The target was DNA-directed RNA polymerase subunit beta from Nocardia, possibly just one domain of it, with this sequence: MAMVDDTLGAITMPAELAARVRLHMQRQGIRLGPIISHPRSSRWTWLVRPDIPDDVATFARLFRAQIAVARPGGEIALPSPVRRHRGFRCWSQAPADGYRPSGMVVLTAVDACGGLSRRHRC

The site combined hydrophobic helical surfaces with an acidic loop. The starting binder was a 119-residue nanobody: QVQLQESGGGLVQAGGSLRLSCAASGITSSNNHVAWYRQTPGKQRERIAIILFSLPPTYVDSVKGRFTISRDDAKNTMYLQMNSLIPEDTAVYYCNLRPLFRDDGGNFWGRGTQVTVSS

This is the structural model for those sequences.
Amino acid sequence: MAMVDDTLGAITMPAELAARVRLHMQRQGIRLGPIISHPRSSRWTWLVRPDIPDDVATFARLFRAQIAVARPGGEIALPSPVRRHRGFRCWSQAPADGYRPSGMVVLTAVDACGGLSRRHRC
Amino acid sequence: QVQLQESGGGLVQAGGSLRLSCAASGITSSNNHVAWYRQTPGKQRERIAIILFSLPPTYVDSVKGRFTISRDDAKNTMYLQMNSLIPEDTAVYYCNLRPLFRDDGGNFWGRGTQVTVSS
């Protein structure tokens, strides 16, 4: 487990959207950073720099769009280094060097992919 | 390079109105984060209005119904319409912008404009 703080944040979204966001970020030349797959819930979690404005109304709107932004003081469940069984959370993009994209950049890509509305633009 | 120029501040009587402007250069996208902040001496800078991505604007409770954030994408300018001003609105007002898909260093601030509301 890792704690959300002023250096580590997380954005969780449906896996289908996350795959489009990943492709969009790659097309824009944006490094992905670490991504966790949650097979049981069909969701992916980006580990990010926590630069998203801490606004309750914004987070509520994101949550209604099935996008969860981890709040300070929260916990992030990381993949076990020794468990590789089907259905366990795993890295879709393994950490390499401590790099993590801006949380705002990830959300911008989500918006470009229609994740904040019913419109799909990417 | 992104540059921000703020204008429209000044002295106004309580109950009055001001419109702040923030002109941006070096940016061409309407998908940017845009926000207005304010700061009184000795306090932390407070975000009062924000347009994030394509979401509707949100406001802190103290300005909701009185202030309106907007933007004119053709002019690359964002605005803060401030109505029914009260002395508690006295502060330096800053615009804040994050360009779409920039490298991780792109979080730009204006220099600030003073708003003073007299009773």

Numbering runs sequentially along each chain, without an antibody scheme. The binder's CDR2 loop reached from target Pro53 and Asp55 to the helix bearing Met104, Thr108 and Asp111, which CDR3 also touched. All structures and mutation effects were computed, not measured. Each variant was made from the parent, the best design at that point.

His33→Asn changed a CDR1 residue that rested against target Met104. With this mutation, the modelled complex seemed more tightly bound, and the variant became the parent. Asn33 kept the Met104 contact; a smaller neutral side chain may have fitted better, though the contacts did not explain the gain.

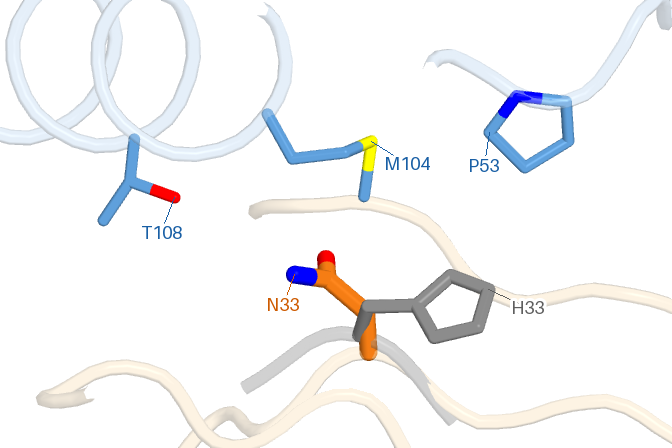
His33→Asn near target Pro53, Met104 and Thr108, with the old side chain gray, the new one orange and target residues blue. The close-ups each come from a single predicted structure, whose polar contacts are dashed; a bond that most other predictions lack is treated as absent in the text.

Asn33→Asp put a charge at the same contact with target Met104. The prediction flagged a possible large loss of affinity. No reliable pose emerged. Since the two side chains are nearly the same shape, the likely cost was burying a carboxylate against methionine.

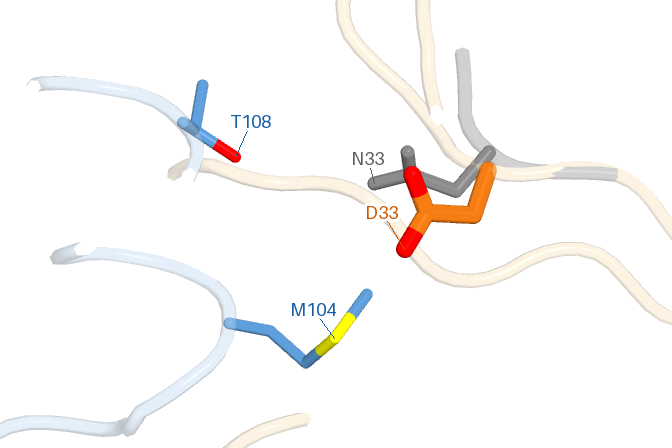
Asn33→Asp, laid onto the parent's pose, beside target Met104 and Thr108.

Phe53→Met + Asp103→Val replaced a CDR2 ring nestled among target Met104, Leu107, Thr108, Asp111 and Leu116, and a CDR3 residue that grazed target Arg49, Ser102 and Val105. The pair was expected to weaken the complex greatly. The binder could not be placed with confidence. Losing the ring seemed the likelier cause, but neither mutation was tested alone.

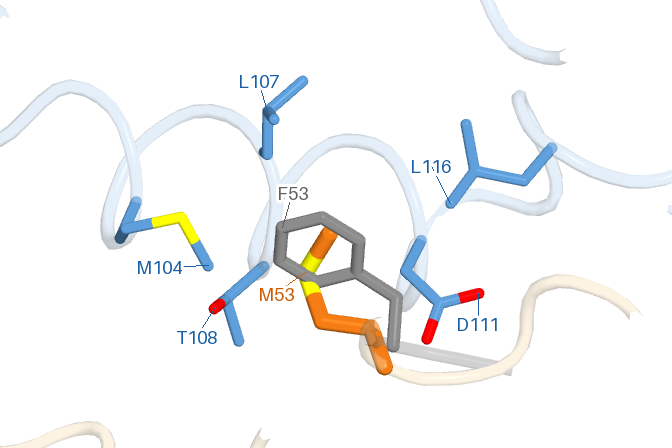
Phe53→Met among target Met104, Leu107, Thr108, Asp111 and Leu116.

Pro57→Arg + Asp103→Tyr altered two peripheral residues, the proline only brushing target Arg61. With both, the modelled complex seemed more loosely bound. Arg57 stayed marginal, Tyr103 met target Gly29 and Ile30, and binder Asp104 gained a salt bridge to target Arg49. However, binder Arg47 and Thr58 lost their hydrogen bonds to target Asp54 and Asp55, which may have outweighed those additions.

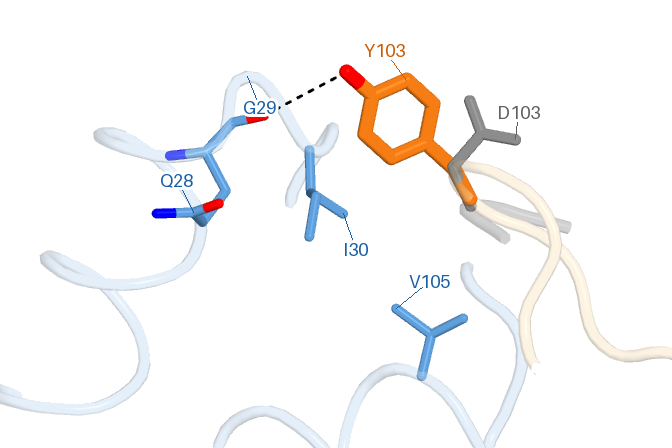
Asp103→Tyr near target Gln28, Gly29, Ile30 and Val105.

Phe53→Arg + Thr58→Lys exchanged the ring on the target helix and a threonine that hydrogen-bonded to target Asp55 and touched Ala57. A possible steep drop in predicted affinity was flagged. No dependable pose remained, plausibly because long cationic chains could reproduce neither the hydrophobic packing nor the short polar contact.

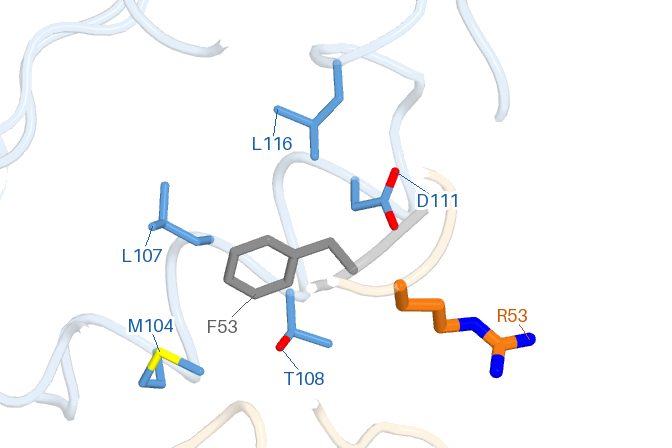
Phe53→Arg, laid onto the parent's pose, among target Met104, Leu107, Thr108, Asp111 and Leu116.

Asp103→Ile + Asp104→Glu changed the lightly engaged CDR3 aspartate and its neighbor, whose backbone hydrogen-bonded to target Arg49. This was expected to leave the complex about as strong, and the parent stayed. Ile103 leaned on target Ile30 while Glu104 had no lasting contact, so a gain and a loss may have cancelled.

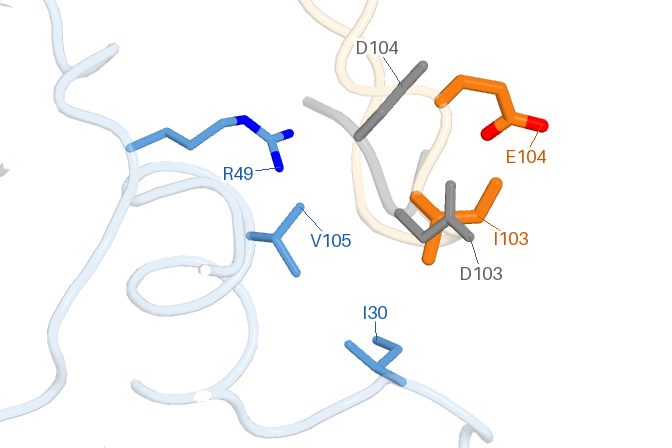
Asp103→Ile + Asp104→Glu near target Ile30, Arg49 and Val105.

Leu55→Met + Asp103→Glu lengthened a CDR2 residue lying against target Leu116 and the same peripheral aspartate. With these mutations, the computed complex seemed far more loosely bound. Met55 still touched Leu116, and the Glu103 backbone hydrogen-bonded to target Arg49, so the contacts left the loss unexplained.

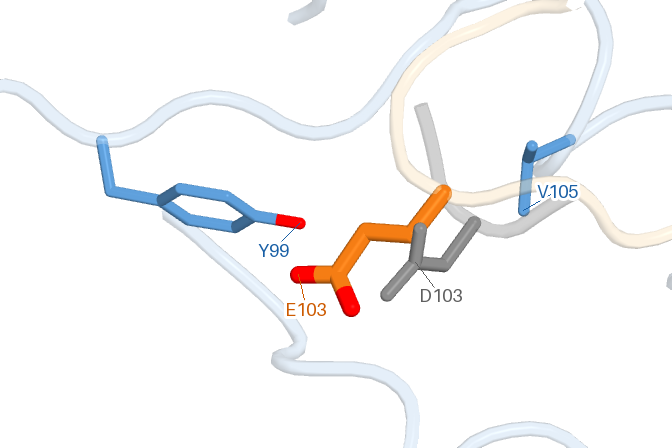
Asp103→Glu near target Tyr99 and Val105.

Phe53→Leu changed only the ring seated between target Met104 and Leu116. The prediction flagged a possible affinity loss. Leu53 retained target Leu107, Thr108, Asp111 and Leu116 but no longer reached Met104, suggesting that the pocket needed phenylalanine's size and shape as well as its hydrophobicity.

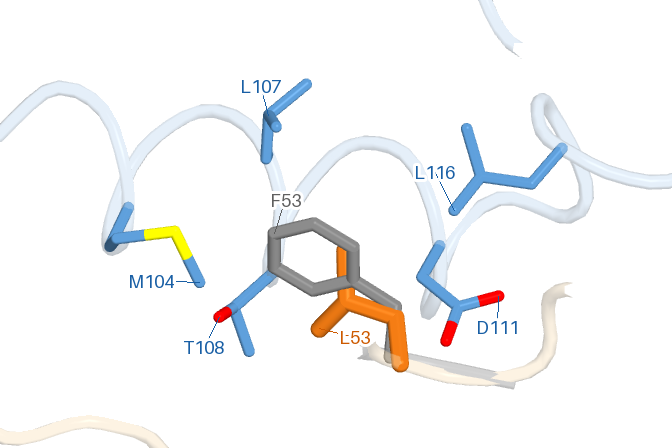
Phe53→Leu among target Met104, Leu107, Thr108, Asp111 and Leu116.

Phe53→Asp + Leu100→Gln put polar groups in place of that ring and a CDR3 leucine touching target Thr108. The pair was expected to weaken the complex. The binder adopted a different pose, with Asp53 against target Arg71 and Gln100 against target Ala68, probably because its hydrophobic hold on the original site was gone.

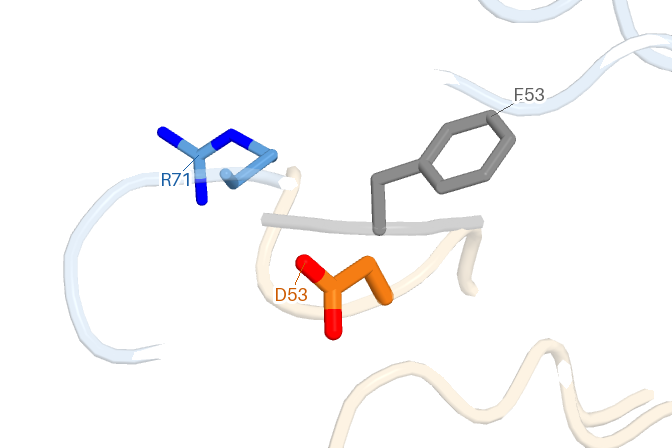
Phe53→Asp beside target Arg71, with the parent laid onto the new pose.

Phe53→Tyr added just a hydroxyl to the ring enclosed by target Leu107 and its neighbors. With it, the modelled complex seemed much more loosely bound. There was no trustworthy pose to inspect, but the pocket may have offered the hydroxyl neither room nor a hydrogen-bond partner.

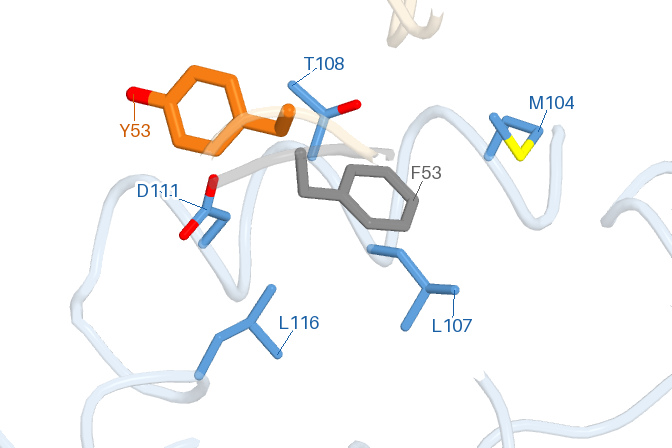
Phe53→Tyr, laid onto the parent's pose, among target Met104, Leu107, Thr108, Asp111 and Leu116.

Ser54→Lys + Leu55→Ile replaced a serine that hydrogen-bonded to target Asp111 through both backbone and side chain, and the leucine on target Leu116. This raised a flag for a possible severe loss of predicted affinity. The binder's placement became uncertain. Despite its complementary charge, lysine probably could not mimic serine's close bonding geometry, though isoleucine's branching may also have hurt.

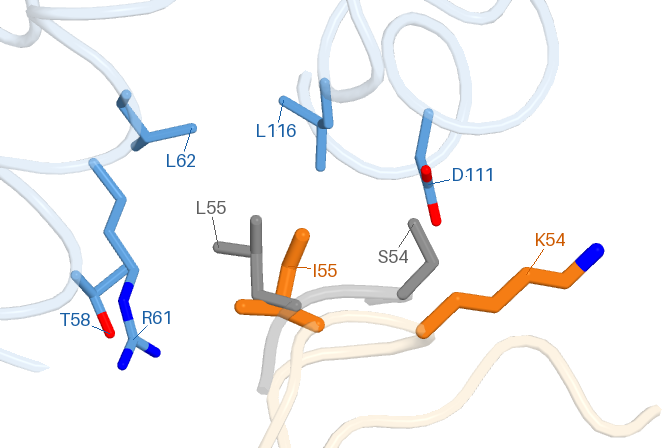
Ser54→Lys + Leu55→Ile, laid onto the parent's pose, near target Thr58, Arg61, Leu62, Asp111 and Leu116.

Phe53→Ala removed the ring spanning target Met104 to Leu116. It was expected to weaken the complex. Ala53 touched only target Asp111, and the pose shifted, separating binder Asn33 from target Met104 and binder Arg47 from the target Asp54 backbone. New contacts, including binder Leu55 with target Leu62 and a salt bridge from binder Arg98 to target Asp51, apparently could not compensate for the vacated pocket.

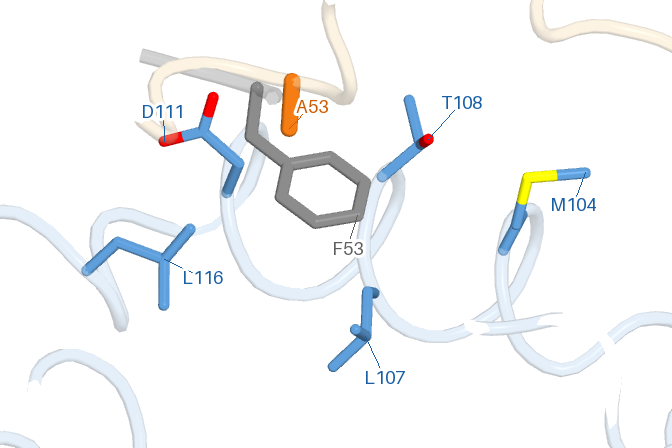
Phe53→Ala among target Met104, Leu107, Thr108, Asp111 and Leu116.

Arg102→Ser shortened a CDR3 residue that skimmed target Val105. With serine, the modelled complex seemed about as tightly bound, and the parent was retained. Ser102 made the same glancing contact, suggesting that the arginine contributed little in this parent.

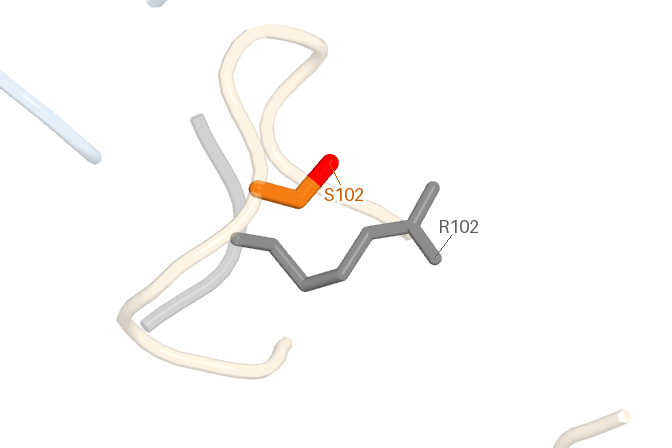
Arg102→Ser, with no target residue close enough to be drawn.

Pro99→Leu + Gly105→Thr changed a CDR3 proline with no persistent target contact and a glycine that lightly touched target Arg49, Asp51, Ser102 and Val105. The prediction flagged a possible affinity gain, and this variant became the parent. Leu99 remained unengaged, Thr105 settled against target Met104, and binder Asp104 formed a salt bridge with target Arg49. Added packing or a reshaped loop could have been responsible; the two mutations were not separated.

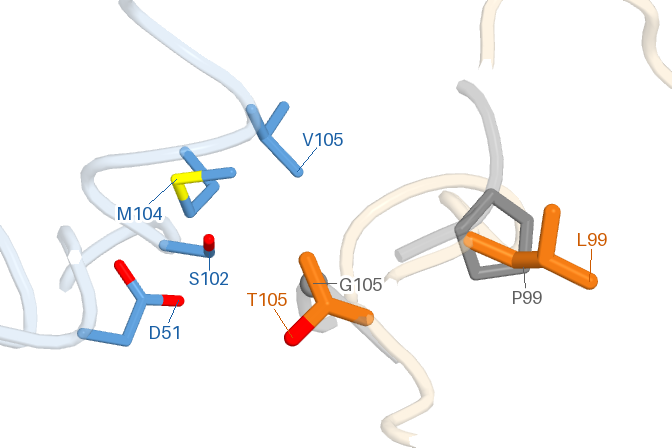
Pro99→Leu + Gly105→Thr near target Asp51, Ser102, Met104 and Val105.

Pro56→Asp + Thr58→Tyr replaced a proline lying against target Arg61 and the threonine bonded to target Asp55. The pair was expected to weaken the complex. The Asp56 backbone hydrogen-bonded to Arg61, and Tyr58 covered target Ala57 and Arg61, but the Asp55 bond disappeared. Binder Arg47 also lost its bond to target Asp54, and binder Ile50 and Arg98 left target Pro53, pointing to a poorer fit along the acidic loop.

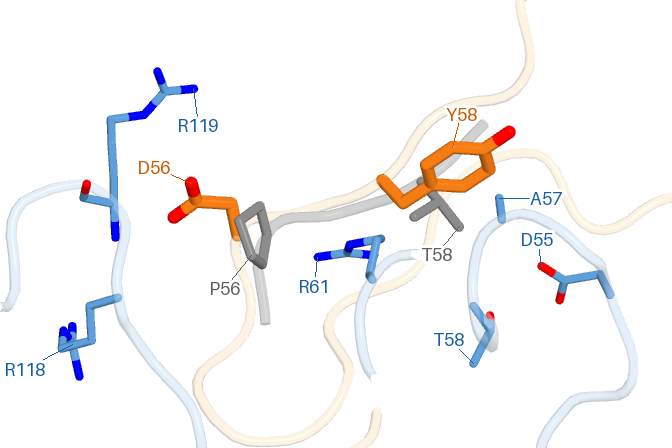
Pro56→Asp + Thr58→Tyr near target Asp55, Ala57, Thr58, Arg61, Arg118 and Arg119.

Leu100→Val + Phe101→Asp altered a leucine that by then touched target Met104, Val105 and Thr108, and a phenylalanine with no stable contact in this parent. With both, the modelled complex seemed more tightly bound, and they were kept. Val100 preserved the leucine's contacts, while Asp101 stayed free. Binder Arg98 gained target Met104, and binder Arg102 and Asp103 reached target Ile30, although the binder's Asp104 salt bridge and Thr105 packing were lost. CDR3 may have settled more favorably, through either mutation or both.

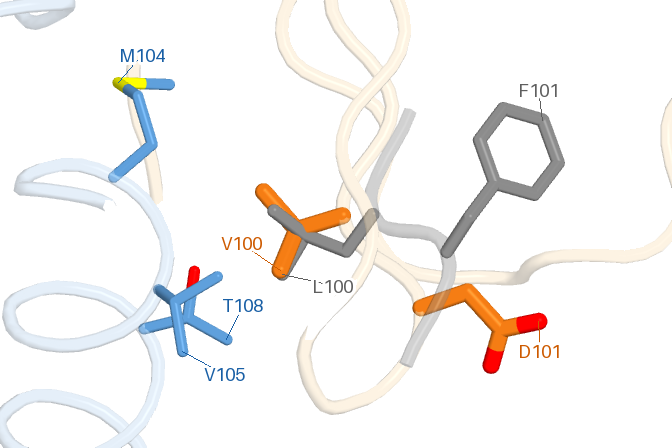
Leu100→Val + Phe101→Asp near target Met104, Val105 and Thr108.

The best design carried His33→Asn + Pro99→Leu + Leu100→Val + Phe101→Asp + Gly105→Thr. It had a confidently modelled interface and was predicted to bind far better than the start. Its sequence was: QVQLQESGGGLVQAGGSLRLSCAASGITSSNNNVAWYRQTPGKQRERIAIILFSLPPTYVDSVKGRFTISRDDAKNTMYLQMNSLIPEDTAVYYCNLRLVDRDDTGNFWGRGTQVTVSS

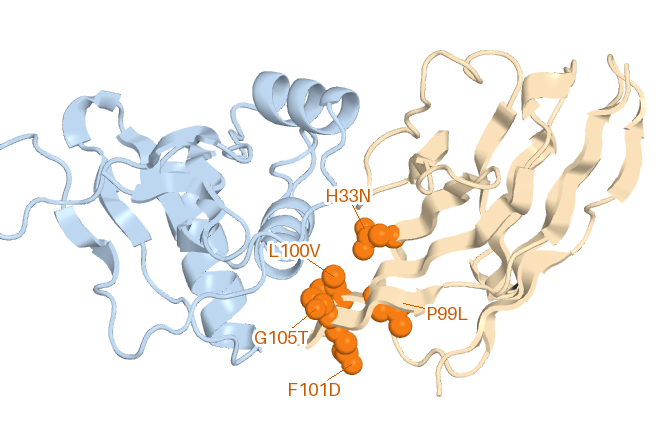
The final complex, with the target pale blue, the binder pale orange and side chains that differ from the start as orange spheres.

The predictions favored a binder anchored by its original CDR2: Phe53 in the hydrophobic pocket, a small hydrogen-bonding Ser54 at target Asp111, and Leu55 on target Leu116. Along the acidic loop, they favored aliphatic Ile50 and Leu52 on target Pro53, with Arg47 and Thr58 bonding to target Asp54 and Asp55, and Pro56 nearby on target Arg61. Neutral Asn33 suited target Met104. CDR3 offered the most freedom, ending with hydrophobic Val100 on the helix and Arg102 and Asp103 against target Ile30. The predictions argued against a negative charge at binder position 33, every replacement tried for Phe53, and combinations that put longer side chains at binder positions 54 or 58 or gave up hydrogen bonds to the acidic loop.